Client: Which surface does this nanobody cover on its target, an ArsR family transcriptional regulator from Bacillales?

Target: MENFECRNTEVVLEKFQVVTPIFQALGDENRQQIIMLLLESKQMNVTQITDKMEISRPAVSHHLKILRQAELIVSDRHGKEIFYSIIAGEFLKQVKDLLQAIESNY

Starting nanobody: QVQLQESGGGLVQAGGSLRLSCKASGITSRIVDMTWYRQAPGKERELVALIFSSGSTYTVDSVKGRFTISRDNVQNTVYLEMNNLKPEDTAVYYCNAELEGEDEDYWGQGTQVTVSS

Consultant: A patch running from Arg68, in a helix, through the Glu71 loop to a strand carrying Val74, Asp76 and Arg77, with Ile87 nearby. The nanobody's CDR2 covers Glu71, Val74 and Ile87, acidic residues in CDR1 and CDR3 meet the arginines, and its framework lies against Asp76 and Arg77. Numbering is sequential along each chain, with no antibody scheme. All structures and binding changes here come from computation, not measurement.

Client: With the start as our reference, how does phenylalanine in place of the binder's Ser54 stack up? That CDR2 serine hydrogen-bonds to the target's Glu71.

Consultant: Behind the reference, in the prediction, with no reliable placement on the target. Phenylalanine cannot make the hydroxyl's bond and probably crowds the site.

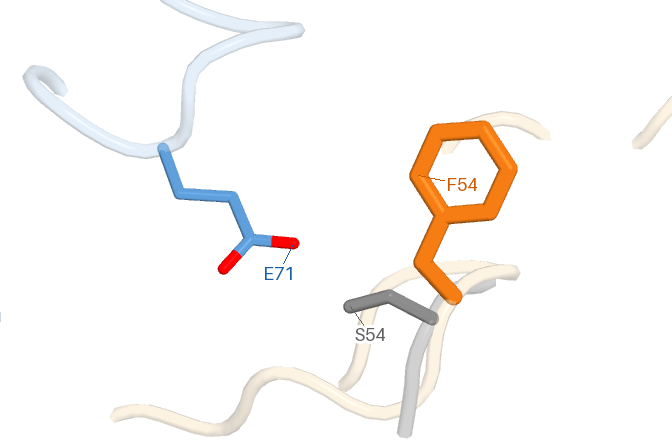
Phenylalanine in place of Ser54 near Glu71, laid onto the earlier pose, with the old side chain gray, the new orange and the target blue. The close-ups each come from a single predicted structure, whose polar contacts are dashed; only those that persist from model to model count as bonds in the text.

Client: Consider glutamine in place of Asp33 in CDR1, asparagine in place of Phe52 in CDR2 and tyrosine in place of Asp103 in CDR3. Asp33 forms a salt bridge with the target's Arg68, Phe52 rests against Glu71 and Ile87, and Asp103 grazes Lys65. Is complex formation favored?

Consultant: It is predicted to be disfavored, and the docking is uncertain. Polar asparagine may suit Ile87 poorly, but the swaps can't be separated.

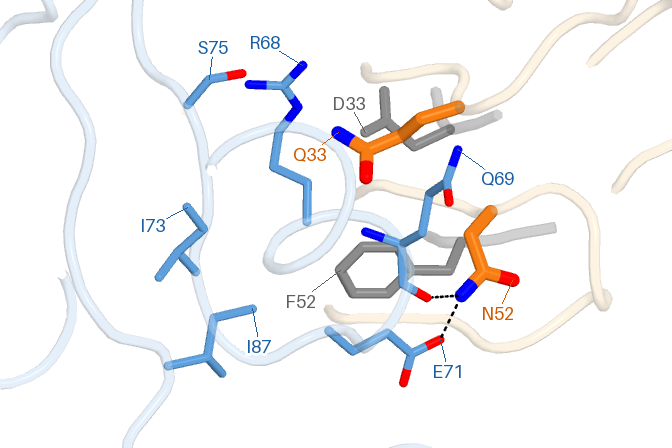
Asn52 and Gln33 with target residues including Arg68, Glu71 and Ile87.

Client: Would binding be better with tyrosine in place of Val32, leucine in place of Asp33 and glutamate in place of Tyr58? Val32 in CDR1 brushes Arg68, Asp33 pairs with it, and Tyr58 in CDR2 lies on Val74 and Ile87.

Consultant: Worse, as modelled, with no trustworthy pose. Removing a polar group at 33 or putting an acid beside hydrophobic residues could each contribute.

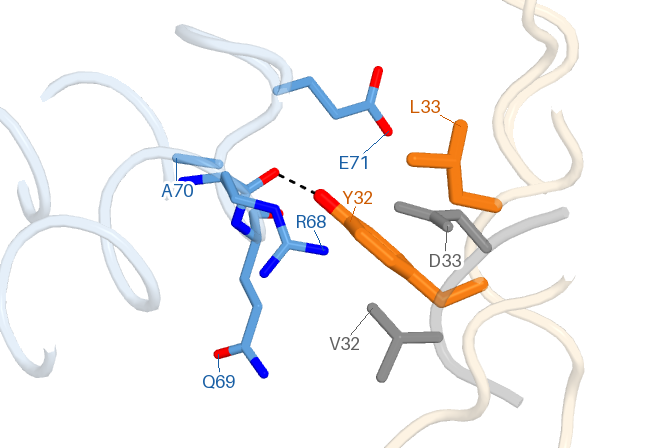
Tyr32 and Leu33 with the target's Arg68, Gln69, Ala70 and Glu71.

Client: How does lysine in place of Asp33, Arg68's partner, compare on its own?

Consultant: It is predicted to trail the reference and finds no dependable position. A positive charge facing Arg68 plausibly turns attraction into repulsion.

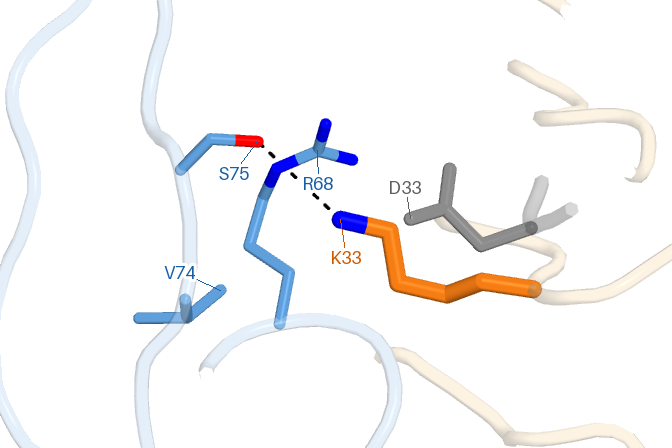
Lysine in place of Asp33 with the target's Arg68, Val74 and Ser75.

Client: Does proline in place of Leu50, a CDR2 residue just reaching Val74, favor the complex?

Consultant: The prediction disfavors it and leaves the pose unresolved. So light a contact explains little; proline, lacking a backbone amide hydrogen, may distort the nanobody's own strand.

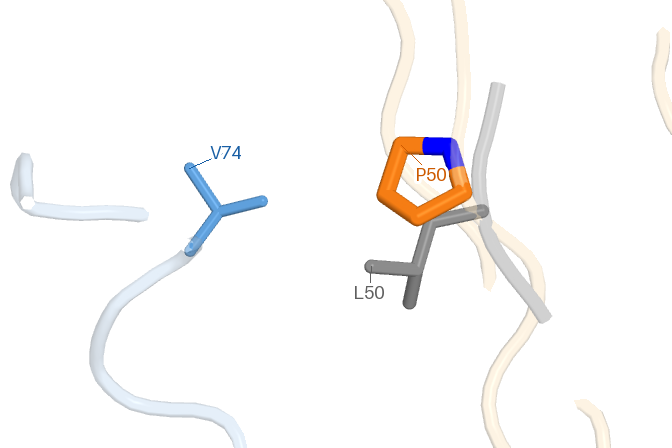
Proline in place of Leu50 beside the target's Val74.

Client: Would you order glutamate in place of Asp33, leucine in place of Phe52 and arginine in place of Asn96? The first two meet Arg68 and the Glu71–Ile87 patch; Asn96 in CDR3 has no lasting contact.

Consultant: No, predicted binding drops. Without a credible pose, I can't say which swap is responsible.

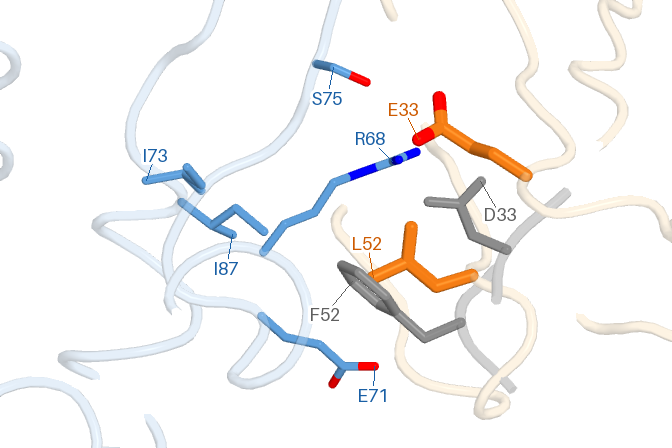
Leu52 and Glu33 with target residues including Arg68, Glu71 and Ile87.

Client: Within CDR2, how about leucine in place of Phe52, asparagine in place of Ser56 and leucine in place of Tyr58? The rings cover Ile87 and its neighbors, and Ser56 hydrogen-bonds to Glu71.

Consultant: That variant is computed to fall behind, its placement unclear. Shrinking both rings while altering the serine may leave too little support.

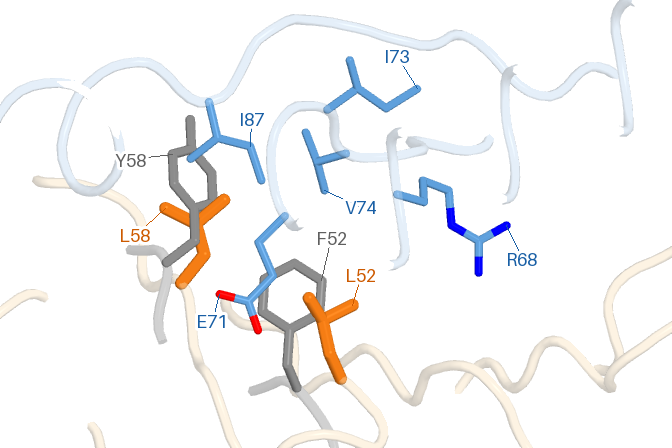
Leu52 and Leu58 with target residues including Glu71, Val74 and Ile87.

Client: Is the complex favored by glycine in place of Asp33, aspartate in place of Ser56 and arginine in place of Tyr58? The originals touch Arg68, Glu71 and the Val74–Ile87 pair, respectively.

Consultant: Disfavored, the model says, with no convincing arrangement. Glycine offers no side chain and aspartate could repel Glu71, though no swap is isolated.

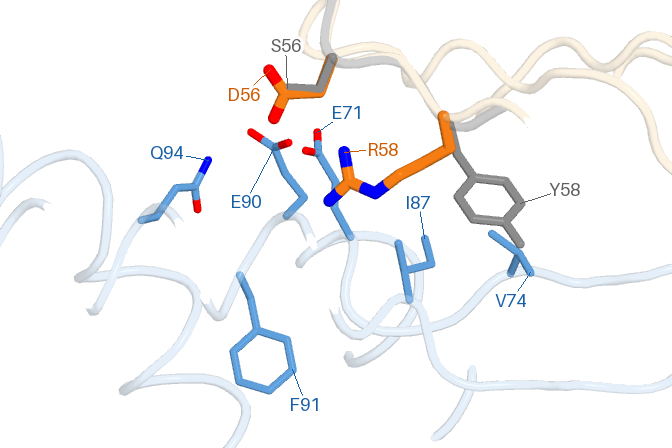
Arg58 and Asp56, laid onto the earlier pose, with target residues including Glu71, Val74, Ile87 and Glu90.

Client: Is binding better or worse with leucine in place of Val32, tyrosine in place of Phe52 and arginine in place of Glu100? Val32 skims Arg68, Phe52 sits on Glu71 and Ile87, and Glu100 in CDR3 holds no steady contact.

Consultant: Predicted to be worse, with the pose undetermined. Adding positive charge near this arginine-bearing surface is one possible cause.

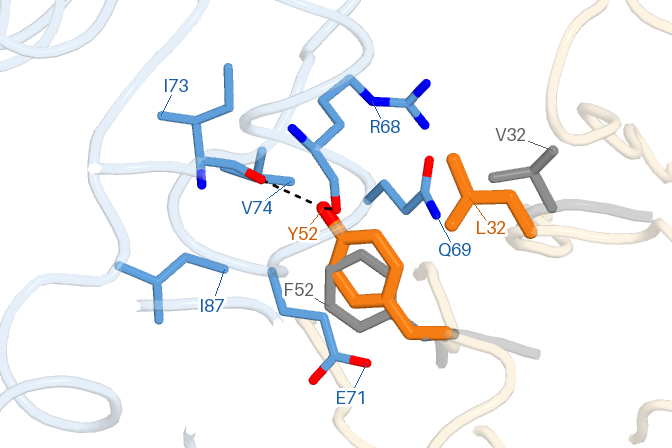
Tyr52 and Leu32 with target residues including Arg68, Gln69, Glu71 and Ile87.

Client: How does a variant compare with glutamine in place of Asp33, leucine in place of Phe52 and aspartate in place of Glu98? Asp33 and CDR3's Glu98 both form salt bridges with Arg68, while Phe52 covers Glu71 and Ile87.

Consultant: Far ahead in the prediction, so it becomes the reference. Gln33 lies against Val74 and hydrogen-bonds to Ser75's backbone. Leu52 adds Val74 to the old contacts, and Asp98 pairs with both Arg68 and Arg77. Elsewhere, the binder's Arg30 engages Glu71 and Gln69's backbone, Ser53 bonds to Glu71, and Tyr58 leaves Val74. Gln33 and Leu52 each appear in earlier losing variants, so the gain may depend on this combination, or on Asp98.

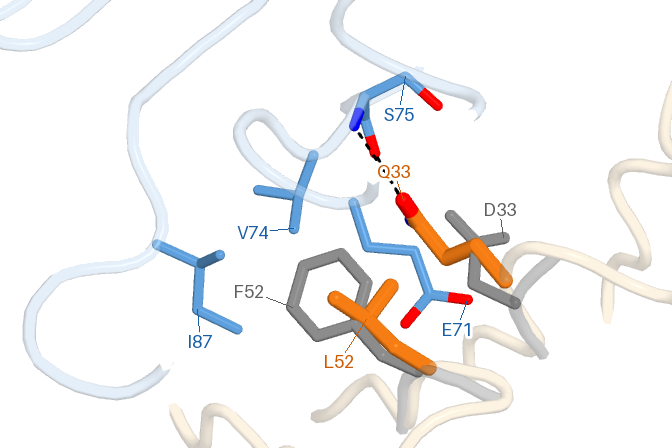
Leu52 and Gln33 with the target's Glu71, Val74, Ser75 and Ile87, the old binder laid onto the new pose.

Client: Do aspartate in place of Gln33, arginine in place of Ser53 and asparagine in place of Ser56 favor the complex? Gln33 holds Val74 and Ser75, Ser53 in CDR2 bonds to Glu71, and Ser56 now bonds to Glu90.

Consultant: They strongly disfavor it in the model, and no clear pose remains. Aspartate is shorter than glutamine and cannot donate a hydrogen bond, which might matter, but the other swaps confound that.

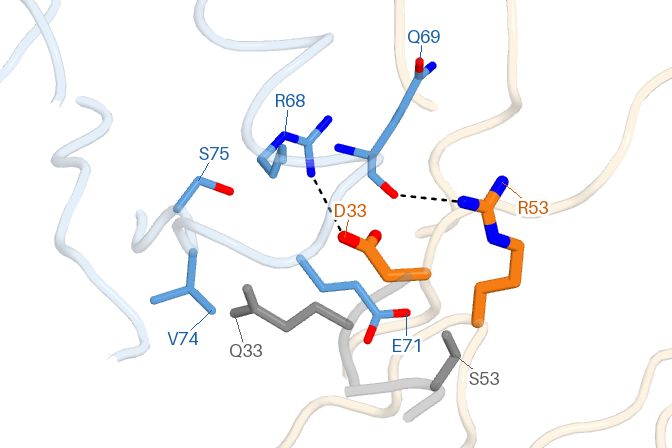
Asp33 and Arg53 with target residues including Arg68, Glu71, Val74 and Ser75.

Client: Should I order leucine in place of Gln33, alanine in place of Ser53 and serine in place of Asn96? The first two bond to Ser75 and Glu71, and Asn96 grazes Arg77.

Consultant: No, expected binding is far worse, and the placement unreliable. Neither leucine nor alanine has a side chain that can hydrogen-bond, a possible reason.

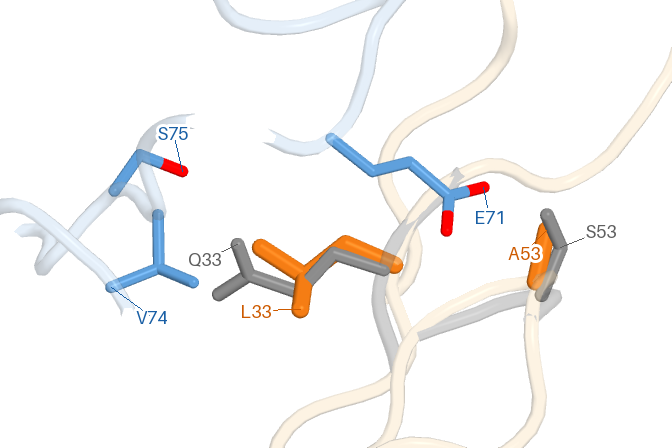
Leu33 and Ala53, laid onto the earlier pose, with the target's Glu71, Val74 and Ser75.

Client: How do arginine in place of Ser53, glutamate in place of Asp98 and arginine in place of Glu100 stack up? Ser53 bonds to Glu71, Asp98 pairs with Arg68 and Arg77, and Glu100 now leans on Gln69.

Consultant: Behind the reference, by prediction. Arg53 bonds to Glu71 through its backbone, and Arg100 still meets Gln69. Glu98 keeps Arg68 and bonds to Ser75 but loses Arg77, which may be costly. The binder's Arg30 also releases Gln69 and Glu71, and Gln33 leaves Val74.

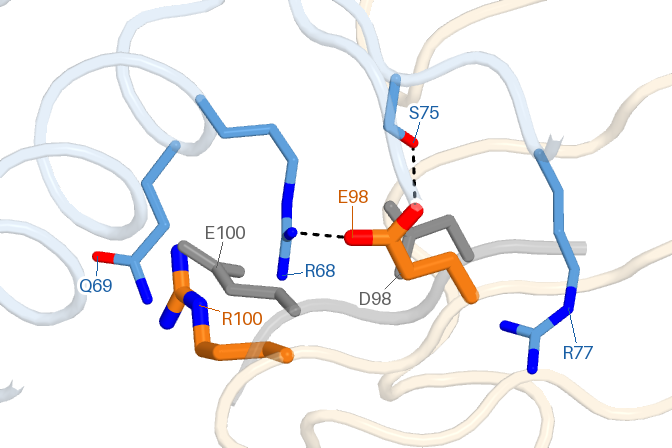
Glu98 and Arg100 with the target's Arg68, Gln69, Ser75 and Arg77.

Client: Is the complex favored by arginine in place of Ser53 alone, given that serine's bond to Glu71?

Consultant: Favored, as computed, and this is the new reference. Arg53 makes the same backbone bond, and Arg30 and Gln33 lose the same contacts, so the contacts don't explain the gain. Positive charge near Glu71 may help. The previous variant's deficit therefore seems to come from Glu98, Arg100 or both.

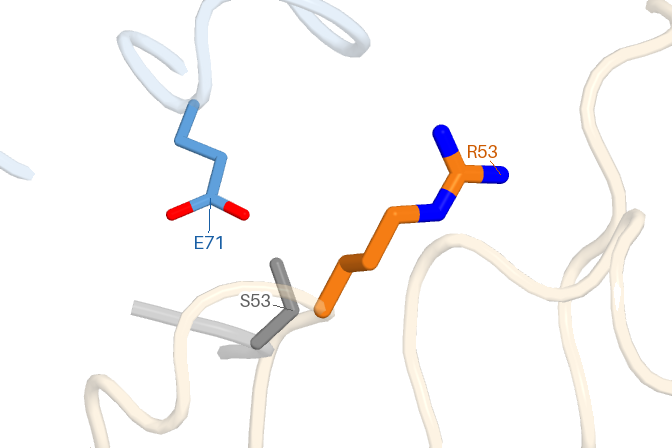
Arginine in place of Ser53 beside the target's Glu71.

Client: Would binding be better with leucine in place of Val32, arginine in place of Tyr58 and aspartate in place of Glu100? Val32 and Tyr58 only brush Arg68 and Ile87, respectively, and Glu100's backbone now bonds to Arg68.

Consultant: Better, in the prediction, and all three carry into the reference. Leu32 settles against Arg68 and Gln69, and Arg58 hydrogen-bonds to Ser85 and Ile86's backbone. Asp100 only skims Lys65, Arg68 and Gln69. The longer side chains at 32 and 58 plausibly improve reach, but neither is isolated, and both appear in losing variants of the start.

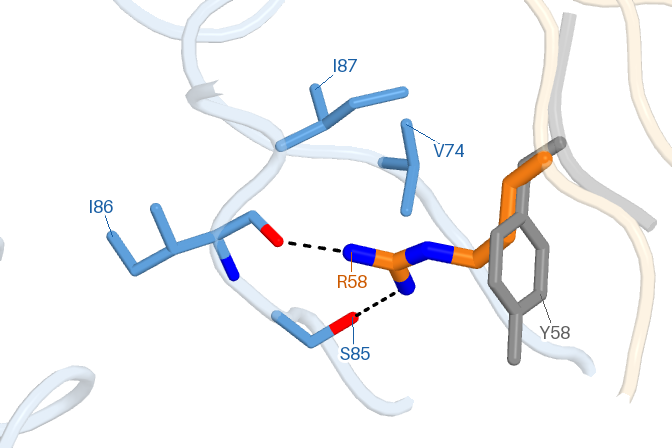
Arginine in place of Tyr58 with the target's Val74, Ser85, Ile86 and Ile87.

Client: How does lysine in place of Leu52 compare? The leucine nestles among Glu71, Val74 and Ile87.

Consultant: It is modelled far behind, without a dependable pose. Even with Glu71 nearby, burying a charge against valine and isoleucine is probably expensive.

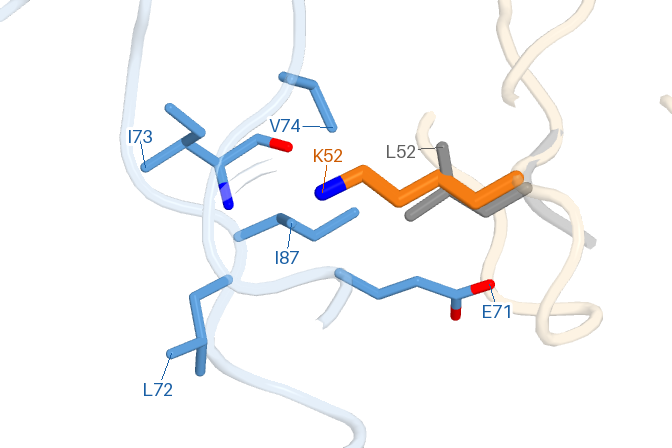
Lysine in place of Leu52, laid onto the earlier pose, with target residues including Glu71, Val74 and Ile87.

Client: Is formation favored with isoleucine in place of Leu52, proline in place of Ser54 and aspartate in place of Glu104? Leu52 fills that same patch, Ser54 bonds to Glu71 through backbone and side chain, and Glu104 in CDR3 grazes Arg77.

Consultant: It is predicted to be disfavored. Ile52 loses Ile87, Pro54 has no lasting contact, and Asp104 still grazes Arg77. The binder's Arg30 and Arg53 form salt bridges with Glu71, Arg53 giving up its backbone bond, and Gln33 regains Val74. These apparently don't make up for the lost hydrogen bonds and packing.

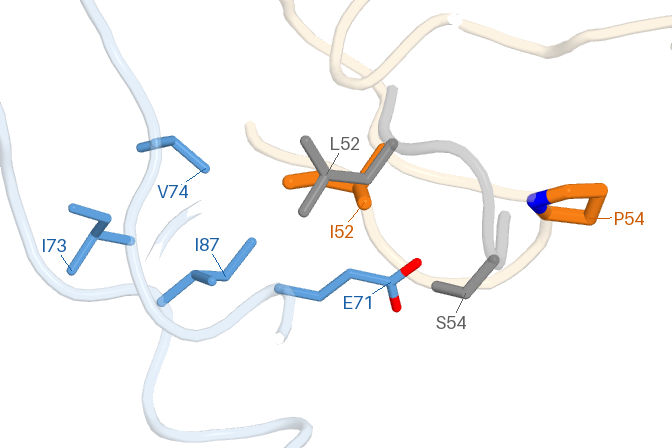
Ile52 and Pro54 with the target's Glu71, Ile73, Val74 and Ile87.

Client: Is glutamate in place of Thr57 worth ordering? That CDR2 residue makes glancing contact with Ile87.

Consultant: Predicted binding is about the same, so the reference stays. Glutamate touches Ile87 just as lightly, suggesting a peripheral position.

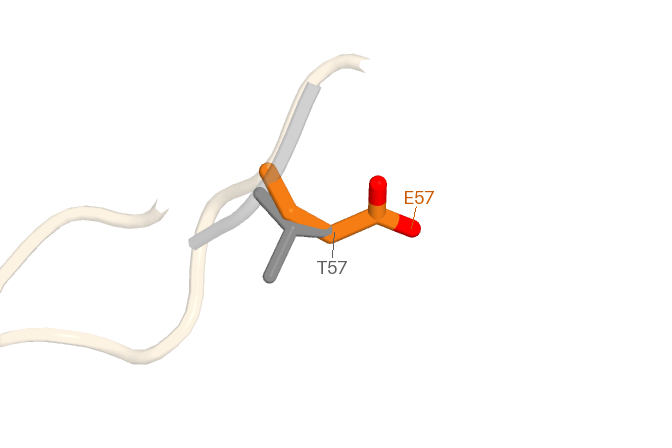
Glutamate in place of Thr57, with no target residue close enough to draw.

Client: Which design comes out best overall?

Consultant: The one carrying Leu32, Gln33, Leu52, Arg53, Arg58, Asp98 and Asp100. It is predicted to bind far better than the start, with a confidently modelled interface.

Final nanobody: QVQLQESGGGLVQAGGSLRLSCKASGITSRILQMTWYRQAPGKERELVALILRSGSTRTVDSVKGRFTISRDNVQNTVYLEMNNLKPEDTAVYYCNADLDGEDEDYWGQGTQVTVSS

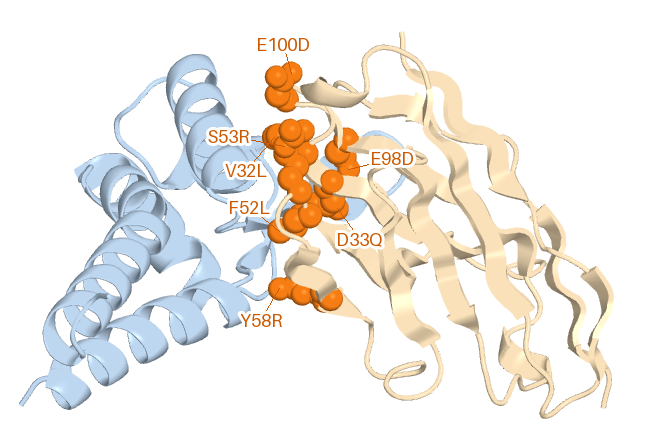
The final complex, target pale blue and binder pale orange, with side chains that differ from the start as orange spheres.

Client: So what does this target want from a binder?

Consultant: The predictions favor acids and aromatic rings around the target's Arg77: the binder's Asp98, Asp103 and Asp105 form salt bridges there, while the unchanged Tyr37 and Trp107 lie against it. Over Val74 and Ile87 they favor a hydrophobic side chain, leucine at 52, with Leu50 alongside. The target's Glu71 suits hydrogen-bond donors, supplied by Ser54 and the backbone of Arg53.

Gln33 and Arg58 bond to the target's strands at Ser75, Ser85 and Ile86, and Leu32 covers Arg68 and Gln69, though these residues gain only in combinations. Binder position 57 tolerates glutamate. The predictions argue against lysine at 33 or 52, proline at 50 and phenylalanine at 54, and less directly against proline at 54 and arginine at 100.